Side-chain edits in a minibinder against the TFIIS N-terminal domain of elongation factor B

The starting design was a 79-residue minibinder that rested its second and third helices against a mostly helical face of its target, the TFIIS N-terminal domain of Drosophila melanogaster transcription elongation factor B polypeptide 3.

Target sequence: DVVRHYQRSIEKHGEDEQRLLHCITKLFNLPIKFEHLQETGIGKTVNALRKISGEVGVAAKTLVTKWKAMVAKE

Starting binder sequence: SALEGLQATLREIARVARENGVSERSARRVEARVIVLFPMIIDDDIDAEMRELRRNARRLLRGAIRSARRAAREGGSPQ

Backbone model:
């Protein structure tokens, strides 16, 4: 499960900003649907990264904003 | 608490859905989406978090109500 792979990587490497940015970027480019968010909880995992200053926080905020819009659309 | 606020929001969804002819399945779909949204809404202020959650819940509910009313018209004439 690709989504869970990146989720575990984020949780394991929380102090490695380059690794975090890589994971967020990969997740952004995956065709993630509501069911993925529901089943994995990846939204919570990425949302926790918004408070990190710099590129990681900006990327996390962008990705979460995209997912919130998708969830709220239906 | 934030969790109590979520639970109150979910109860309100169920109540309003019943009052407006939304099926239990559609109401549960709205609830599921609110549950997924909850951990993606972060703020230092719990009241702001709950306002954002309620805004999203209302938007989703309005959509479900519109769909239920449309289905009733297509599935049979009222009265």
């Amino acid at each position: 499960d690709v989504v869970r792979h990146y989720q575990r990587s984020i949780e394991k490497h929380g102090e490695d900003e380059q690794r975090l940015l890589h994971c967020i970027t990969k997740l952004f480019n995956l065709p993630i649907k509501f069911e993925h968010l529901q089943e994995t909880g990846i939204g919570k995992t990425v949302n926790a990264l918004r408070k990190i200053s710099g590129e990681v926080g900006v990327a996390a905020k962008t990705l979460v904003t995209k997912w919130k819009a998708m969830v709220a659309k239906e | 608490s934030a969790l109590e606020g979520l639970q109150a929001t979910l109860r309100e969804i169920a109540r309003v859905a019943r009052e407006n002819g939304v099926s239990e399945r559609s109401a549960r779909r709205v609830e599921a989406r609110v549950i997924v949204l909850f951990p993606m809404i972060i703020d230092d202020d719990i009241d702001a978090e709950m306002r954002e959650l309620r805004r999203n819940a209302r938007r989703l509910l309005r959509g479900a109500i519109r769909s239920a009313r449309r289905a009733a018209r297509e599935g049979g004439s009222p009265q």

On binder helix 2, Met40 lay against target Gly43, Val64, Trp67 and Lys68. Binder Arg33, Val36 and Leu37 covered a patch that included target Phe34, Leu37 and Val71, while binder Pro39 and Ile42 met target Lys44 and Arg50, respectively. From helix 3, Glu52 formed a salt bridge with target Lys68, and Leu60 touched target Ala72 and Glu74. All structures and effects described here were predicted by a model, and no binding was measured.

Design 1. Ala32Ser and Met40Leu, both in binder helix 2, were together predicted to be harmful. Ser32, like alanine, only grazed target Phe34 and Gln38. Leu40 kept all of methionine's neighbours and added a backbone hydrogen bond to target Asn47, so the contacts did not explain the decline. A shorter, branched side chain may have fitted the site less closely, although the serine could also have contributed.

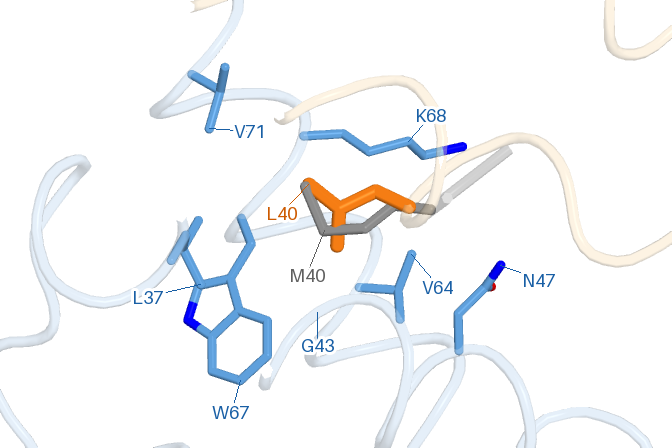
Met40Leu beside target Gly43, Val64, Trp67 and Lys68, with the old side chain gray, the new one orange and target residues blue. These views use one predicted model apiece and draw its polar contacts as dashes; the text goes by what most predictions agree on, which may be fewer bonds.

Design 2. The predicted effect of Ala32Trp with Val36Leu was strongly negative. Binder Val36 had nestled against target Phe34, Leu37 and Gln38, with binder Ala32 at the rim of that patch. After the edits, the binder could not be placed reliably. Enlarging two residues one helical turn apart may have crowded the interface.

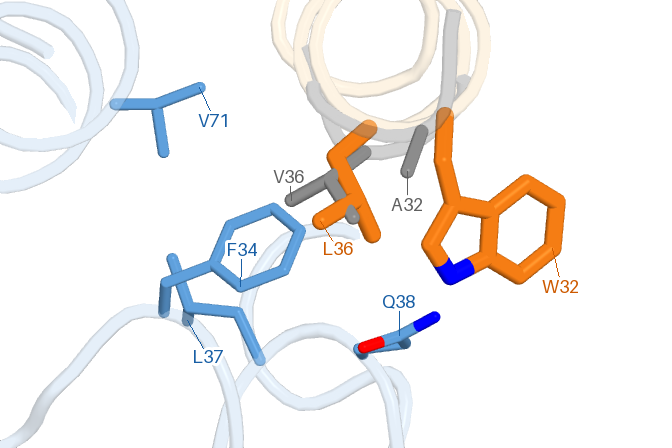
Val36Leu and Ala32Trp with target Phe34, Leu37, Gln38 and Val71.

Design 3. Ala32Leu and Leu60Tyr were predicted to be harmless but brought no gain, leaving the starting design as the current lead. Leu32 still only brushed target Phe34 and Gln38. In helix 3, Tyr60 lay on target Val71 and Ala72 instead of Ala72 and Glu74, while binder Leu37 lost its contact with target Val71. Packing seemed to have been redistributed without being improved.

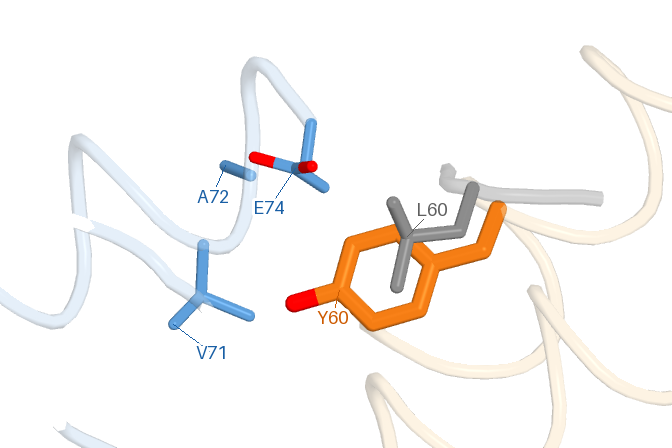
Leu60Tyr with target Val71, Ala72 and Glu74.

Design 4. Met40Asp with Asn56Ile had a large negative predicted effect. Binder Asn56 had only skimmed target Ala72, whereas binder Met40 had occupied the site around target Val64 and Trp67, and no dependable complex remained. Burying a short, charged side chain in that largely nonpolar site would be costly, though the two edits were not separated.

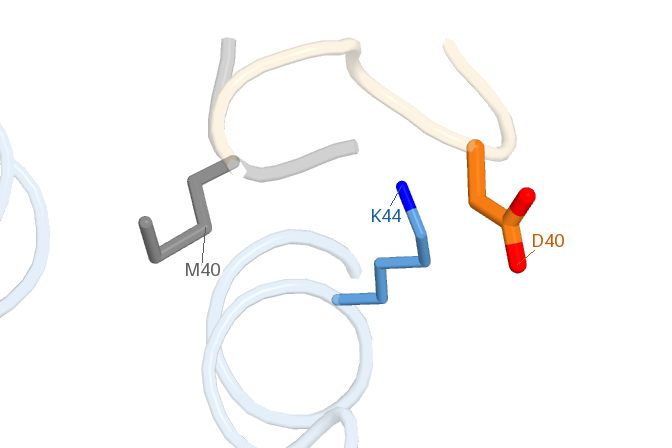
Met40Asp with target Lys44, the old binder superposed on the new pose.

Design 5. Met40Ile and Leu60Arg were predicted to be very harmful. The binder's position became too uncertain to assign new contacts. Isoleucine is hydrophobic but branches next to the backbone, and may have lacked methionine's reach toward target Trp67. Arginine also put a charge where leucine had covered target Ala72, so either edit could have been responsible.

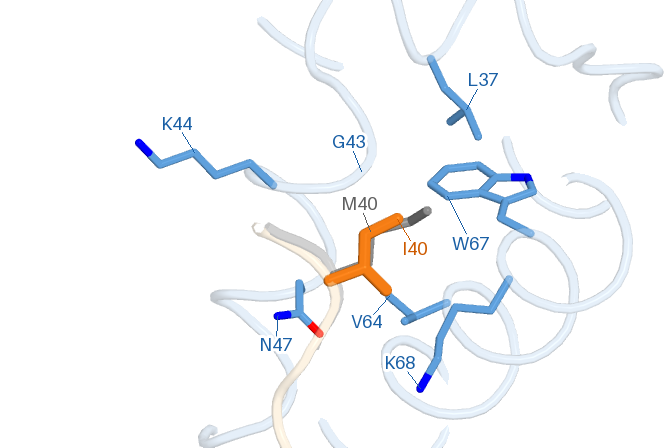
Met40Ile with target Gly43, Val64, Trp67 and Lys68.

Design 6. For Arg29Tyr with Met40His, the predicted effect was severely negative. No well-defined binding arrangement emerged. Binder Arg29, in helix 2, had made no lasting target contact, which pointed tentatively to position 40, where a rigid, polar ring had replaced a flexible, nonpolar chain.

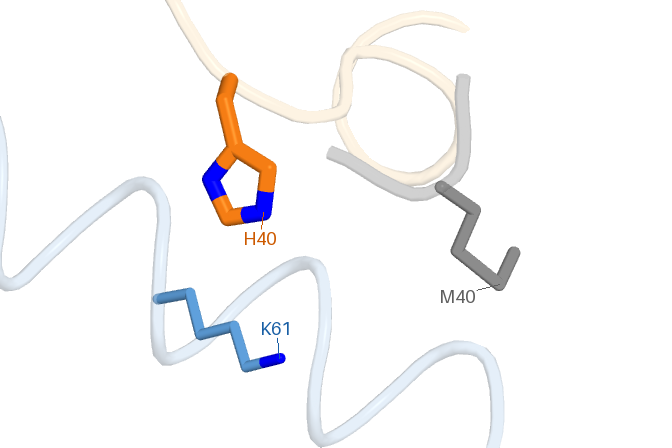
Met40His with target Lys61, the old binder superposed on the new pose.

Design 7. Ile42Pro, in the loop after helix 2, was predicted to be helpful, and this design became the current lead. Proline leaned on target Arg50 as isoleucine had. Nearby, binder Ile41 gained a backbone hydrogen bond to target Asn47, and binder Glu49 gained a salt bridge with target Lys68. Because proline restricts the backbone, it may have held the loop in a shape suited to the target.

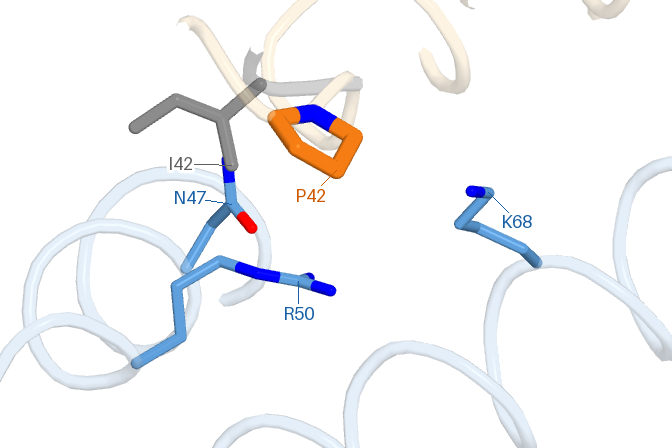
Ile42Pro with target Asn47, Arg50 and Lys68.

Design 8. Adding Ile41Val and Ser77Pro had an essentially neutral predicted effect, and neither was kept. Val41 retained the hydrogen bond to target Asn47, a backbone interaction that need not depend on isoleucine's extra carbon. Binder position 77, near the C terminus, made no persistent target contact as either residue.

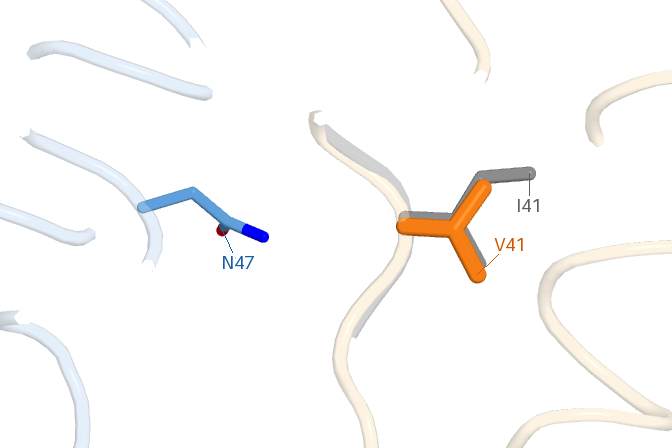
Ile41Val with target Asn47.

Design 9. Ile41Ser with Pro42Val was predicted to be probably harmful, so the current lead stood. Ser41 lost the backbone hydrogen bond to target Asn47, and Val42 left target Arg50 for a faint touch on Asn47. Binder Asp44 and Glu49 formed new salt bridges with target Arg50, but these apparently did not compensate for what may have been a looser loop.

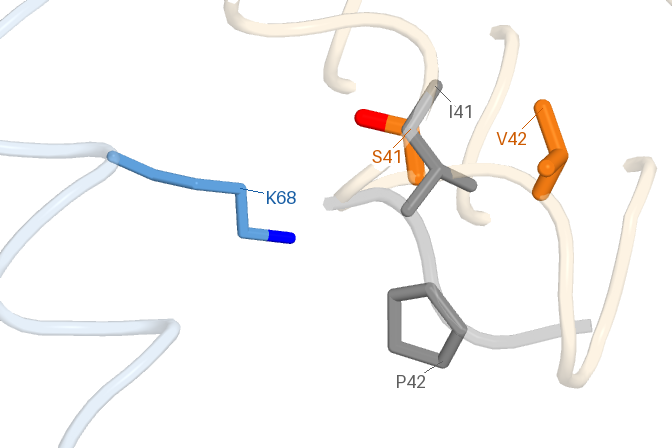
Pro42Val and Ile41Ser with target Lys68, the old binder superposed on the new pose.

Design 10. Ile41Val alone was predicted to make little difference and was not carried forward. This time the backbone hydrogen bond to target Asn47 gave way to a marginal contact. The outcome matched that of design 8, suggesting that this bond was not decisive by itself.

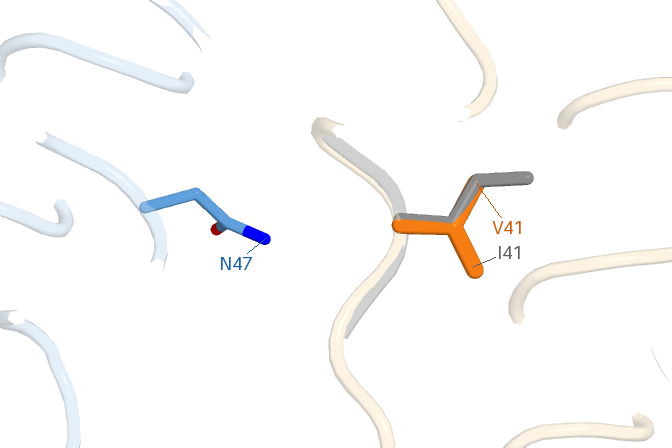
Ile41Val as a single edit, with target Asn47.

Design 11. The predicted effect of Pro39Asp with Arg59Gln was positive, and both joined the current lead. At the end of helix 2, Asp39 preserved proline's packing against target Lys44 and its backbone hydrogen bond to target Asn47. In helix 3, Gln59 gave up arginine's light touch on target Ala72. No new contact explained the gain, but both edits made the binder more negative, which may have suited a target face bearing Lys44, Arg50 and Lys68.

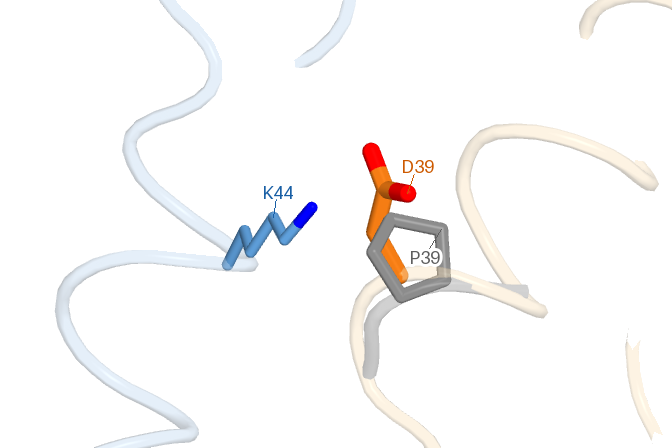
Pro39Asp with target Lys44.

Design 12. Arg33Tyr and Val36Trp were predicted to be highly harmful. Arg33 had lain across target Phe34, Val71 and Glu74 and hydrogen-bonded to the backbone of the last two, but tyrosine kept only the packing on Val71. Trp36 left target Gln38 and reached target Trp67, Lys68 and Val71. The binder shifted, and its Asp39 lost hold of target Lys44 and Asn47. The bulky rings seemed to have displaced the helix from its earlier fit.

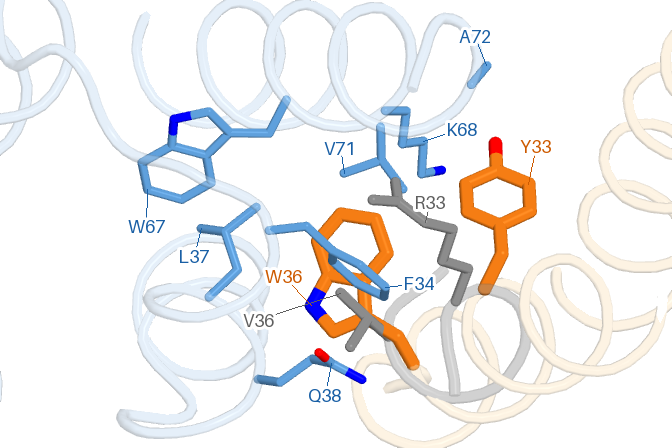
Val36Trp and Arg33Tyr with target Phe34, Leu37, Trp67 and Val71.

Design 13. Asp47Pro and Glu49Ser, early in helix 3, were predicted to be slightly helpful and entered the current lead. Binder position 47 had no regular target contact before or after. Ser49 gave up glutamate's salt bridge with target Lys68, and binder Glu52 resumed that pairing. Proline often suits the first turn of a helix, and Glu52 may have been the better-placed partner, but neither edit could be credited alone.

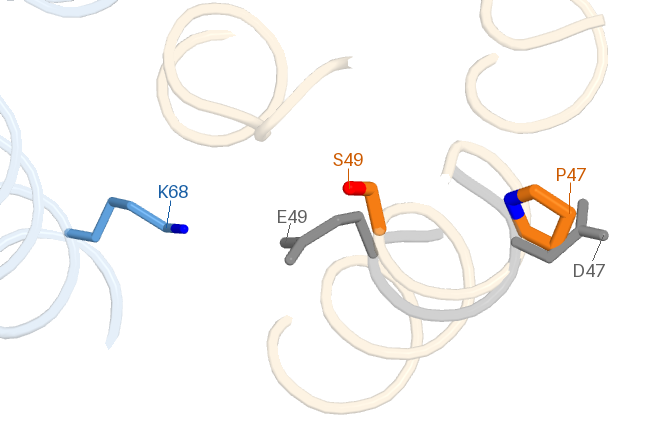
Glu49Ser and Asp47Pro with target Lys68.

Design 14. Asp39Glu with Met40Leu had a negative predicted effect. Glu39 kept the charge and the backbone hydrogen bond to target Asn47 but no longer rested on target Lys44. Leu40 again retained methionine's neighbours and added a backbone bond to target Asn47. The parallel with design 1 suggested that leucine was an imperfect substitute, although the lost lysine contact may also have mattered.

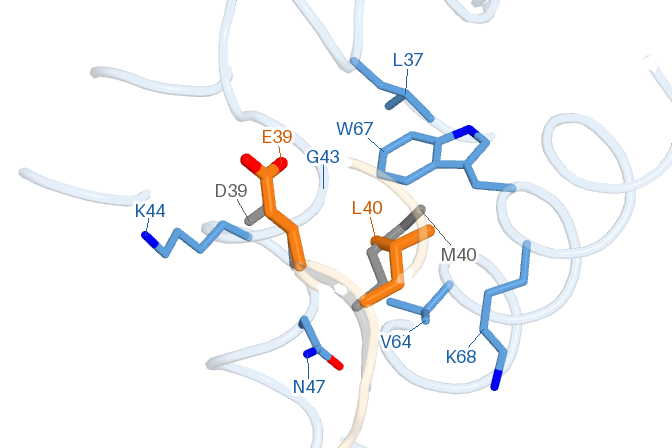
Met40Leu and Asp39Glu with target Lys44, Asn47, Val64 and Trp67.

Design 15. Asn56Leu and Ser77Pro left the prediction about level, and the current lead was unchanged. Binder Asn56 had by now settled against target Ala72, which leucine only grazed, so the more hydrophobic side chain added no packing. Pro77 again made no stable contact with the target.

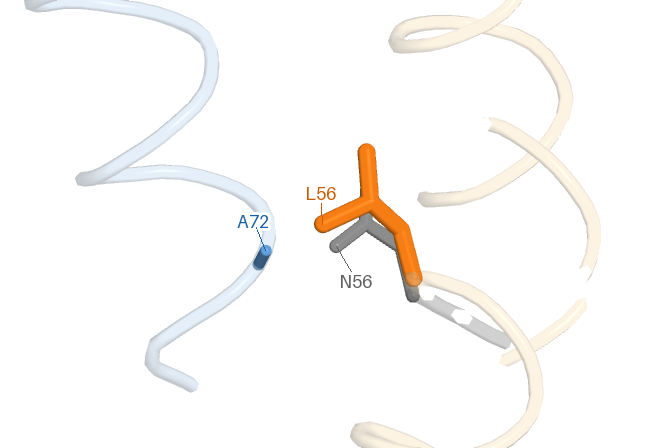
Asn56Leu with target Ala72.

Design 16. Ala32Met with Met40Gln was predicted to be very harmful. The binder no longer had a trustworthy placement. Glutamine approaches methionine in length, but its amide needs hydrogen-bond partners that the site around target Val64 and Trp67 may not have offered. Since binder position 32 had accepted leucine in design 3, Met40Gln was the likelier cause.

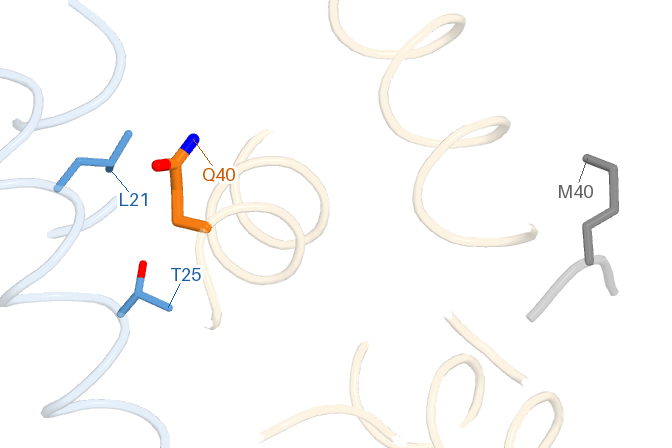
Met40Gln with target Leu21 and Thr25, the old binder superposed on the new pose.

Design 13 was the best overall, carrying Pro39Asp, Ile42Pro, Asp47Pro, Glu49Ser and Arg59Gln. Their combined predicted effect relative to the start was strongly positive, and the interface was modelled with confidence.

Final binder sequence: SALEGLQATLREIARVARENGVSERSARRVEARVIVLFDMIPDDDIPASMRELRRNARQLLRGAIRSARRAAREGGSPQ

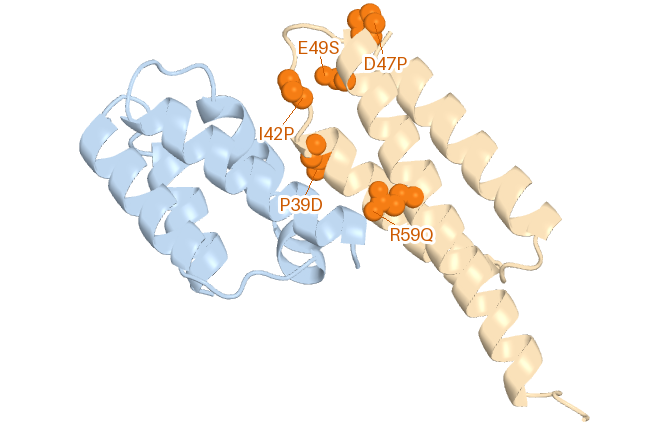
The final complex, with the target pale blue, the binder pale orange and side chains that differ from the start as orange spheres.

The predictions favored a binder with a long, unbranched, nonpolar methionine at position 40, set against target Gly43, Val64, Trp67 and Lys68. Along helix 2, they favored a compact Val36 on target Phe34, Leu37 and Gln38, a hydrophobic Leu37 on target Lys68 and Val71, and an Arg33 able to bond with the target backbone and pair with target Glu74. Binder Asp39 and Pro42 suited target Lys44 and Arg50, and binder position 41 accepted isoleucine or valine. Helix 3 supplied an acidic Glu52 for target Lys68, along with Asn56 and Leu60 to cover target Ala72. The changes to avoid, each seen only in paired edits, were replacing binder Met40, enlarging binder Val36 together with a neighbour, and probably exchanging the Ile41 and Pro42 loop for a more flexible one.